# An antibody Fv against an excisionase-like protein from Edwardsiella tarda

The surface covered by this antibody Fv took in the target's N-terminus, the end of a helix, a proline-rich loop and several short strands. On the excisionase-like protein from Edwardsiella tarda, these pieces formed a patch of hydrophobic side chains mixed with charged and polar groups. All structures and outcomes described here were predicted computationally, and none was tested by experiment.

Target sequence: MQKLLKLKEWNEQQPVKRCYGYILKAIKRGDIFPPPIKFGKEWCFEEKATYRMLTKRTSLMERINGETKKQRQ

Starting Fv: VH: EVQLVESGGGLVKPGGSLKLSCAASGFTFSSYSMSWVRQTPEKRLEWVAMIVGGSSTTYYPDSVKGRFTISRDNAKNTLYLQMSSLRSEDTAMYYCARHTLFLPMDYWGQGTLVTVSA VL: DIQMTQSPASQSASLGESVTITCLASQTVVSNLAWYQQKPGKSPQLLIYAASNLADGVPSRFSGSGSGTKFSFKISSLQAEDFVSYYCQQGFDSPLTFGGGTKLEIK

Backbone model:
């Protein structure tokens, strides 16, 4: 189920709340996926939009398993 | 299966009015943002209205702002476009489209033709 | 408004060849760029979203790339059904705007 959130609403739902300037830079760098859209003066986000760098913390289990694989090799 | 069926197109004189409908089925209509997109005789695509899912917020390009009104009736699973002060430049095939997770339009209806001619 | 300049307007090619279509945005759209296919007499169909992601059910011979202002759409190993029209669309800033289209014709 998809819902568009305004920037303030979306930010409040993130694990780490960030200031407006940080979010603008992240938008312009393409760090947020799916990408938000600007309607007039407002940024609108899909509800499931997240930071790409945060999503690249794919899982703690993958990082732990990567260290275990090094030991096995 | 997602279906969108437009109706209400026709021939109208400049300055006239017309109301388009789009019947939606196969998905939770009220949860999705919806748009009207038109295609001119020259085959150019132009977005003309959006209504946000889960709200009454609407957006329009300047070319139609003040003349066109998008609305929805969630109980009837129907999207509307009220057009007024029609001009010859508004002649186009009008498509109803559903926005996806990433805001492109993943399902389009077959279109309804609007012809504005003196 | 962000203007999308799509080129070429038309392109001839043979079955099994590859083609590349380009869209240039007048301002950055970051990666919020979609590609649509339109068969004659039909509505557009989404092929690619967020510049490079294939929509569900789209064959892998279709691909997209780019970010910022320059985007490419490639069809590898052209099939008979691919000789139709294609459009890009930016979704970064309203109004949502489309490229002028590319008609792909069999040689």
């Amino acid at each position: 189920m998809q819902k568009l959130l305004k920037l303030k609403e979306w930010n409040e739902q993130q694990p780490v709340k960030r200031c407006y300037g940080y979010i603008l830079k992240a938008i312009k760098r393409g760090d947020i996926f799916p990408p938000p859209i600007k309607f007039g003066k407002e940024w609108c986000f899909e509800e499931k939009a997240t930071y790409r760098m945060l999503t690249k913390r794919t899982s703690l289990m993958e990082r732990i398993n990567g260290e275990t694989k090094k030991q096995r090799q | 299966e997602v279906q969108l069926v437009e109706s209400g197109g026709g021939l109208v004189k400049p300055g006239g009015s017309l109301k388009l409908s789009c019947a939606a089925s196969g998905f939770t209509f009220s949860s999705y943002s919806m748009s009207w997109v038109r295609q001119t005789p020259e085959k150019r695509l132009e977005w003309v209205a959006m209504i946000v899912g889960g709200s009454s917020t609407t957006y329009y390009p300047d070319s139609v702002k003040g003349r066109f009104t998008i609305s929805r009736d969630n109980a009837k699973n129907t999207l509307y476009l009220q057009m007024s002060s029609l001009r010859s430049e508004d002649t186009a095939m009008y498509y109803c489209a559903r926005h996806t997770l990433f805001l492109p339009m993943d399902y389009w209806g077959q279109g309804t033709l609007v012809t504005v001619s003196a | 408004d962000i203007q999308m300049t799509q080129s070429p307007a038309s392109q001839s090619a043979s079955l099994g060849e590859s083609v590349t279509i380009t869209c240039l945005a007048s301002q950055t759209v970051v990666s919020n760029l979609a590609w649509y296919q339109q068969k004659p007499g039909k509505s557009p169909q989404l092929l690619i979203y967020a510049a490079s992601n294939l929509a569900d059910g789209v064959p892998s011979r279709f691909s997209g790339s780019g970010s910022g202002t320059k985007f490419s759409f490639k069809i590898s190993s052209l099939q008979a059904e691919d000789f139709v029209s294609y459009y890009c669309q930016q979704g970064f800033d309203s109004p949502l705007t489309f490229g002028g289209g590319t008609k792909l014709e069999i040689k």

The prefixes H: and L: mark the antibody's heavy and light chains, and residues without a prefix belong to the target. Numbering runs sequentially along each chain and follows no antibody scheme. Each design was made from the current lead, the best design up to that point, and compared with it.

## The light-chain loops and the target's N-terminus

The first design, L:N32L/L:N53T/L:S94P, came out behind the starting Fv in the prediction. L:Asn32 had rested on Pro35, while L:Asn53 made no lasting contact. L:Ser94, in CDR-L3, had paired its backbone with that of Lys38, hydrogen-bonded to the backbone at Lys38 and Gly40, and touched Phe39. The mutant could not be placed reliably on the target. Proline has no amide hydrogen and may have disrupted the backbone pairing, although its effect could not be separated from the other two.

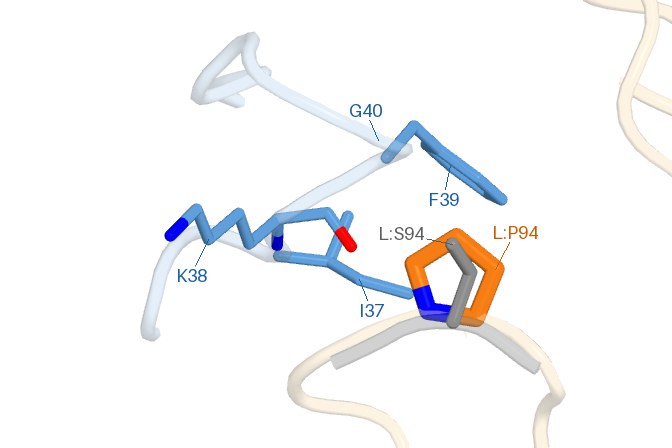
L:S94P is overlaid on the earlier pose, with the old side chain in gray, the new one in orange, and target residues Ile37, Lys38, Phe39 and Gly40 in blue. Only one of the repeated predictions is pictured each time, with dashes for its possible hydrogen bonds; some don't hold up in repeat predictions, and the text doesn't count them.

H:F29V/H:S33N/H:P104I was more likely to bind, by the model, and became the current lead. H:Ser33, in CDR-H1, had only grazed Leu4. Asparagine in its place lay against Gln2 and hydrogen-bonded to it through both side chain and backbone, and the backbone of H:His99 also gained a bond to Gln2. An amide can both donate and accept hydrogen bonds, which suits a glutamine partner. Positions H:29 and H:104 made no steady target contact before or after, but could have contributed by shaping their loops.

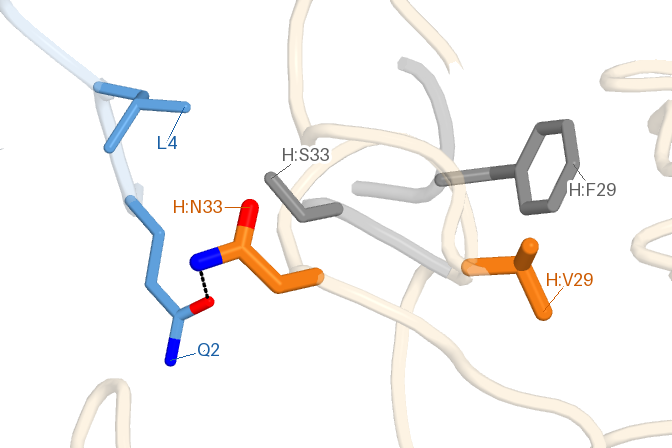
H:S33N and H:F29V are shown with target residues Gln2 and Leu4.

With L:V30I, the design fell far behind in the prediction. L:Val30, in CDR-L1, had packed against Lys28 in the target's helix, and with isoleucine the model found no dependable binding geometry. The mutation added just one methylene group, so the site may have had little spare room, though the contacts alone did not account for so large a loss.

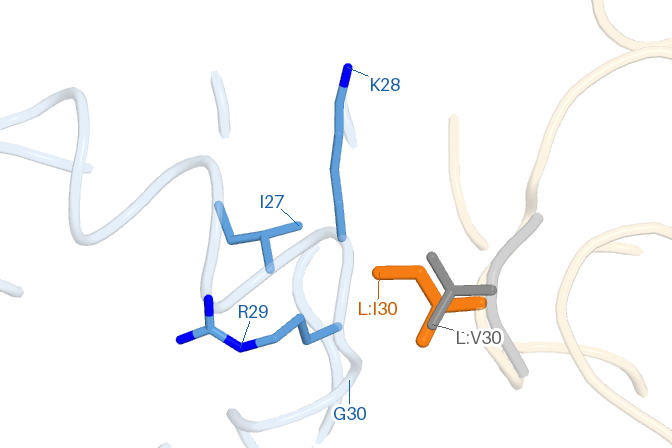
L:V30I is superimposed on the earlier pose beside Ile27, Lys28, Arg29 and Gly30.

L:N32Q made the Fv less likely to bind, by the model. In the current lead, L:Asn32 lay on Pro35 and hydrogen-bonded to the backbone of Pro36, whereas the mutant's placement was uncertain. Glutamine carries the same amide on a longer arm, suggesting that reach mattered beside this stiff run of prolines.

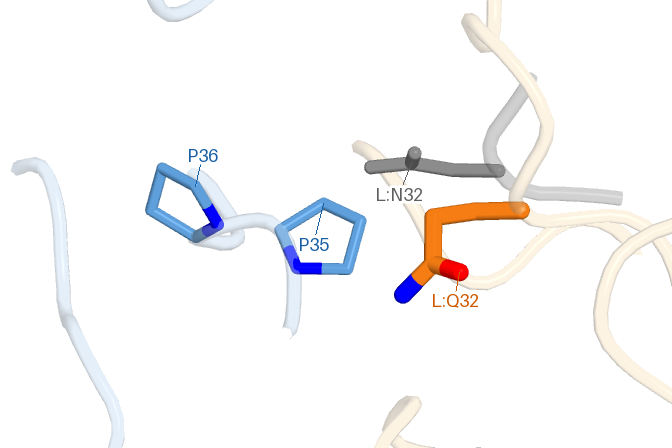
L:N32Q is shown next to Pro35 and Pro36.

## CDR-H3 and the aromatic contacts

The prediction put H:F102T/L:V30E far behind the current lead. H:Phe102, in CDR-H3, had packed against Leu4, Ile37, Cys44 and Glu46, with its backbone bonded to Glu46. Threonine offered much less nonpolar surface to that patch. Glutamate at L:30 might have paired with Lys28, which the valine had touched, but no trustworthy pose emerged to show this. Either mutation could have caused the loss.

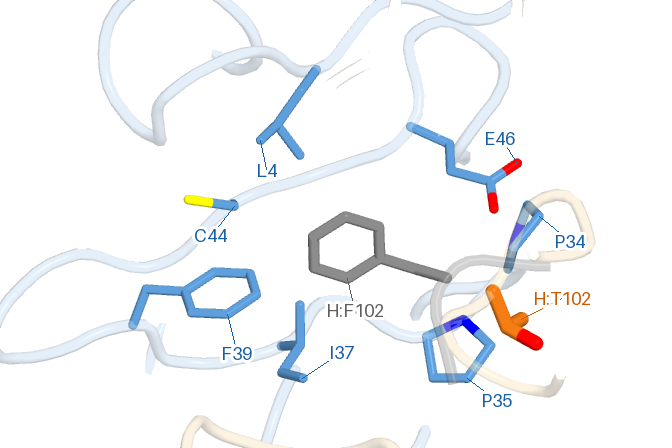
H:F102T is laid onto the earlier pose, with Leu4, Ile37, Cys44 and Glu46 among the surrounding target residues.

H:L101F/H:F102W also came out behind in the prediction. H:Leu101 had rested on Pro34, next to the broad contact made by H:Phe102. With both side chains enlarged, the model could not settle on a complex. Aromatic rings often stack well on proline, but two bulkier neighbors may have crowded this loop.

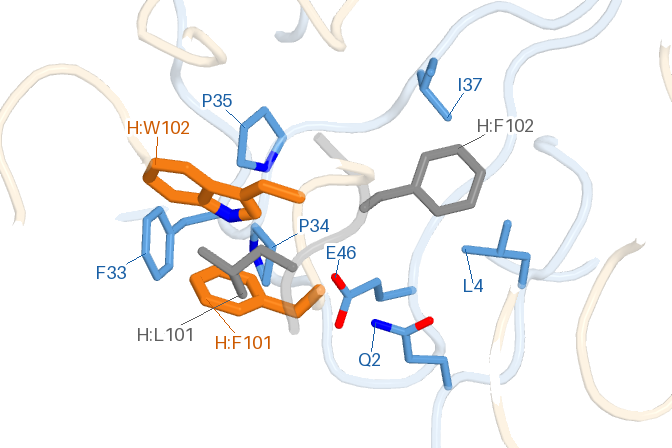
H:F102W and H:L101F are shown near Leu4, Phe33, Pro34, Ile37 and Glu46.

By the model, L:Y49Q/L:F92I was far less likely to bind. L:Phe92 had packed against Ile27 and Trp43 while its backbone paired with that of Lys38. The framework residue L:Tyr49 had no persistent target contact. The mutant's pose was unreliable. Isoleucine is hydrophobic but lacks a flat ring and may have fitted poorly against Trp43, although an indirect effect of losing the tyrosine was also possible.

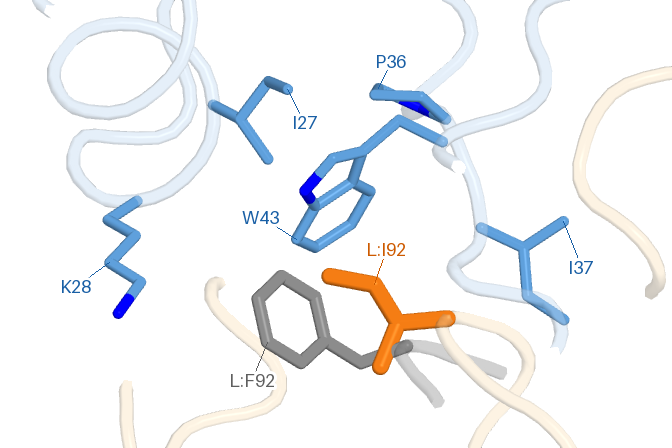
L:F92I is overlaid on the earlier pose near Ile27, Lys28, Pro36, Ile37 and Trp43.

The single mutation H:Y59D left the design behind in the prediction. H:Tyr59, in CDR-H2, had lain against Phe39, as had H:Trp47 and H:Met50 in the starting complex. With aspartate, no convincing complex formed in the model. A short, charged side chain is costly to bury and probably could not replace the ring-to-ring packing.

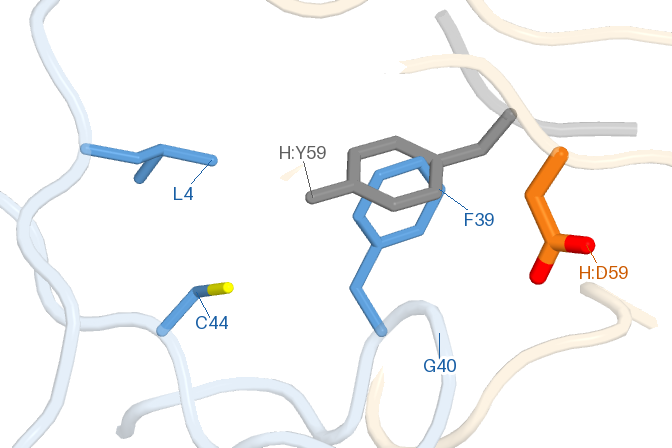
H:Y59D is shown with Leu4, Phe39, Gly40 and Cys44.

H:N33H/L:F92W trailed the current lead by a wide margin in the prediction. It replaced both the amide that bonded to Gln2 and the phenyl ring that touched Ile27 and Trp43, and the Fv lost its well-defined position. Each new side chain kept some of the old chemistry but was larger and differently shaped, so either may have been a poor fit.

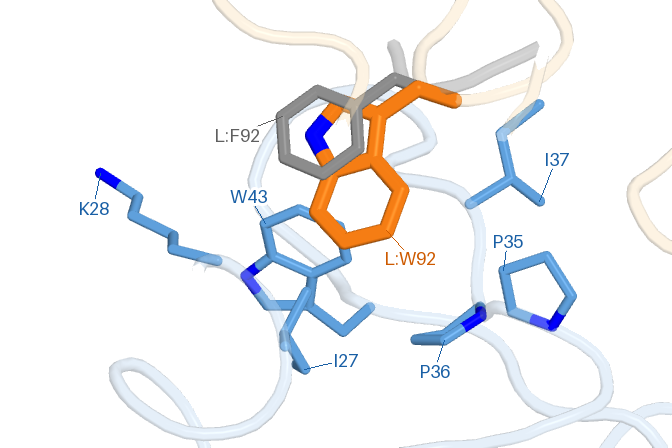
L:F92W is superimposed on the earlier pose, with Ile27, Lys28 and Trp43 among the target residues drawn.

## The heavy-chain loops around Glu46, Phe39 and Gln2

H:L101T came out ahead in the prediction and was carried forward as the current lead. Leucine had touched only Pro34, while threonine kept that contact and also met Glu46. With both a methyl and a hydroxyl, threonine plausibly suited the boundary between a nonpolar proline ring and a charged carboxylate.

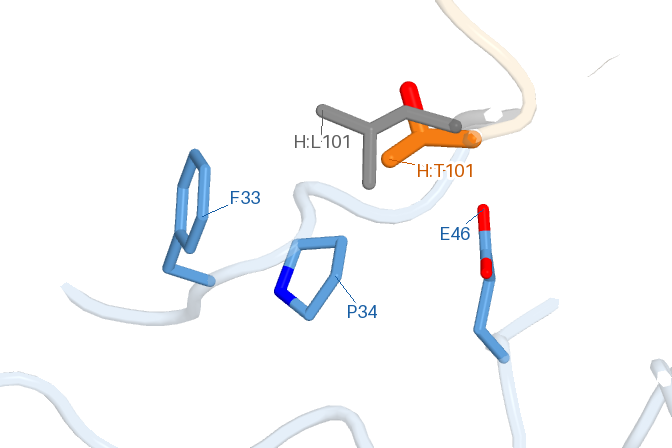
H:L101T is shown beside Phe33, Pro34 and Glu46.

The model rated H:Y32F/H:Y59H far less likely to bind. At H:32, phenylalanine packed on Gln2 as tyrosine had. H:Tyr59 had spanned Leu4 and Phe39 in the current lead, but histidine reached only Phe39, and H:Phe102 lost a contact with Phe39 as well. The smaller, more polar ring may have loosened this hydrophobic cluster, though the missing hydroxyl at H:32 could also have mattered.

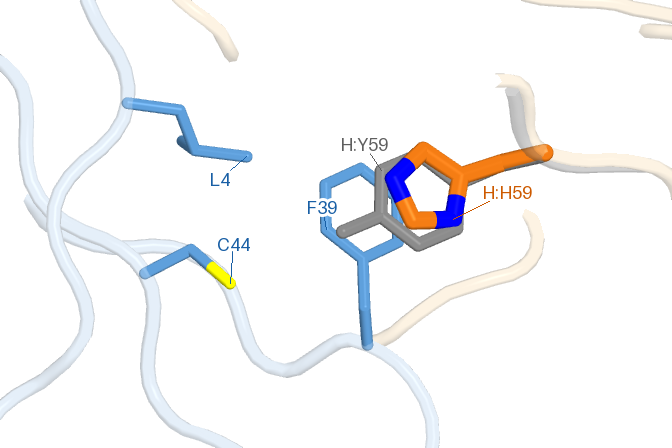
H:Y59H is shown with Leu4, Phe39 and Cys44.

H:S31G/H:Y59N likewise finished far behind in the prediction. H:Ser31 had touched Met1 and paired its backbone with that of Gln2, and the mutant could not be positioned with any certainty. Glycine may have made CDR-H1 too flexible, while asparagine removed the ring covering Leu4 and Phe39. Their effects were not separated, but the results with aspartate, histidine and asparagine all fitted a preference for a large aromatic at H:59.

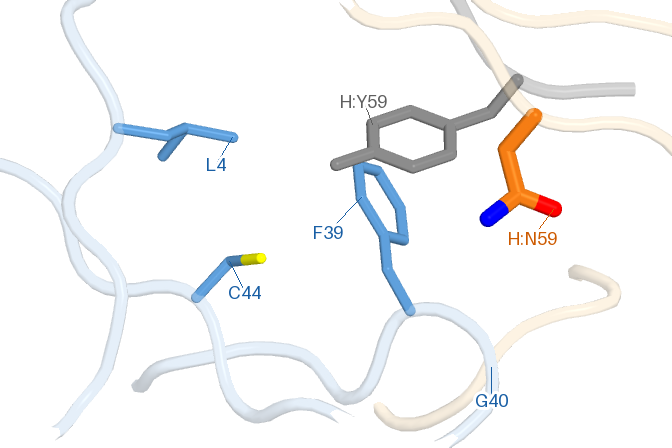
H:Y59N is shown near Leu4, Phe39, Gly40 and Cys44.

For H:N33Y, the model predicted a much lower likelihood of binding. Tyrosine kept the packing and the bond from its backbone to Gln2, but lost the side-chain bond to that residue. It also packed on Leu4 and bonded to the backbone of Lys3 and Leu4. Elsewhere, L:Ser94 gained a bond to the Lys38 backbone, while H:Ser31 left Met1 and H:Phe102 left Phe39. This mixed exchange did not clearly explain the result, although the bulky ring may have shifted the target's N-terminus unfavorably.

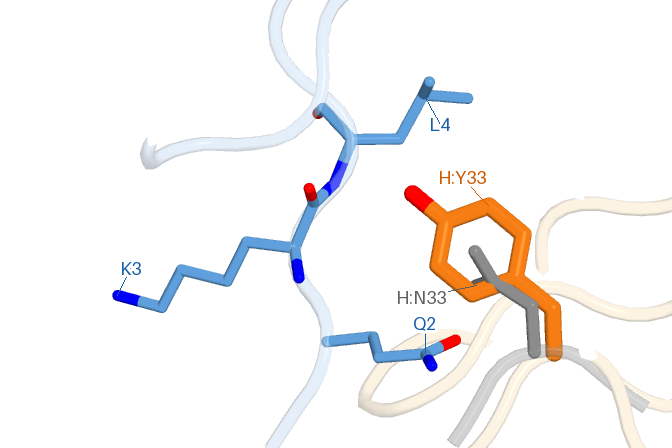
H:N33Y is shown with Gln2, Lys3 and Leu4.

## CDR-L3 and the proline-rich loop

L:G91L/L:S94G was more likely to bind, by the model, and took over as the current lead. L:Gly91 had skimmed Pro36 and Ile37, and leucine only brushed Ile37. L:Gly94 gave up the serine's packing on Phe39 but, having an amide hydrogen that proline lacks, could still pair with the Lys38 backbone. H:Trp47 regained contact with Phe39. H:Asn33 exchanged its bonds to the Gln2 side chain for one to that residue's backbone and packed on Leu4, while H:Ser31 lost Met1. The benefit may have come from a resettling of the whole interface, and neither mutation could be credited alone.

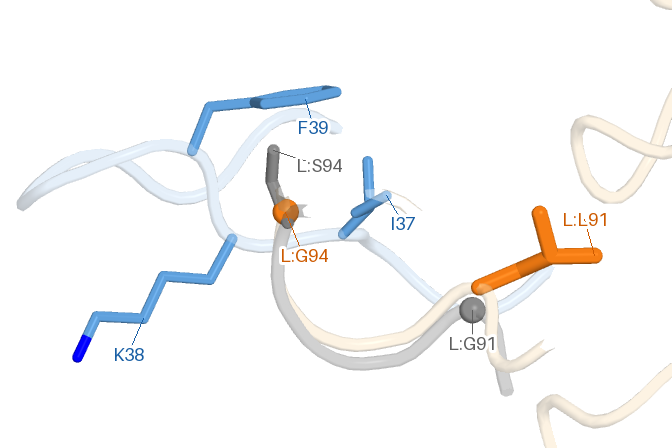
L:S94G and L:G91L are shown beside Ile37, Lys38 and Phe39.

H:F102K/L:N32S came out behind in the prediction. In the current lead, H:Phe102 covered Phe33, Pro34 and Pro35. Lysine kept the first two and the bond from its backbone to Glu46, but missed Pro35 and formed no salt bridge. Serine at L:32 only grazed Pro35, so both mutations thinned the cover of that proline, a possible reason for the loss. H:Leu103 gained contact with Leu4, but the hydrogen bonds from H:Asn33 to the Gln2 backbone and from H:Thr101 to Glu46 disappeared.

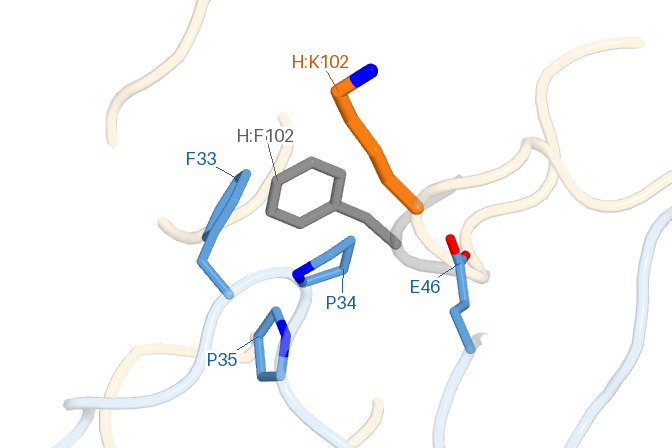
H:F102K is shown with Phe33, Pro34, Pro35 and Glu46.

## The interface as a whole

The best design combined H:F29V/H:S33N/H:P104I, H:L101T and L:G91L/L:S94G. It came out far ahead of the starting Fv in the prediction, although the model was only moderately confident of its interface.

Final Fv: VH: EVQLVESGGGLVKPGGSLKLSCAASGFTVSSYNMSWVRQTPEKRLEWVAMIVGGSSTTYYPDSVKGRFTISRDNAKNTLYLQMSSLRSEDTAMYYCARHTTFLIMDYWGQGTLVTVSA VL: DIQMTQSPASQSASLGESVTITCLASQTVVSNLAWYQQKPGKSPQLLIYAASNLADGVPSRFSGSGSGTKFSFKISSLQAEDFVSYYCQQLFDGPLTFGGGTKLEIK

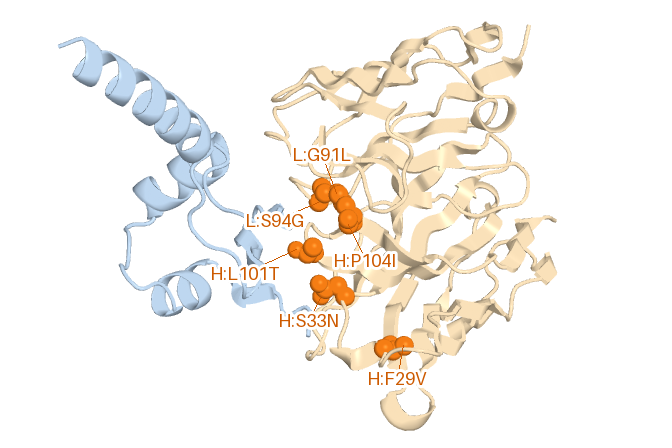
The whole final complex is shown with the target in pale blue, the Fv in pale orange and the side chains that differ from the start as orange spheres.

The predictions favored keeping the target's nonpolar groups covered by well-fitted side chains. H:Tyr59, H:Trp47, H:Met50 and L:Leu96 enclosed Phe39, while H:Leu103 and L:Leu96 met Ile37 and H:Val52 met Leu4. Phenylalanine was favored at H:102, over Phe33 and the adjoining prolines, and at L:92, against Ile27 and Trp43, although both positions were only ever changed alongside another.

At the polar sites, the predictions favored compact hydrogen-bonding residues: asparagine at H:33 by Gln2, threonine at H:101 by Glu46, and asparagine at L:32 by the prolines. The main chain also carried part of the interface, with H:31 bonding to Gln2, H:102 to Glu46, and L:92 and L:94 to Lys38.

The predictions argued against extra length or bulk at L:30, L:32 and H:33, and against smaller polar or charged residues at H:59. Less certainly, they disfavored proline at L:94 and larger rings at H:101, H:102 and L:92. Even one added methylene could put a design behind, so the modelled interface appeared to need the right size of side chain as well as the right chemistry.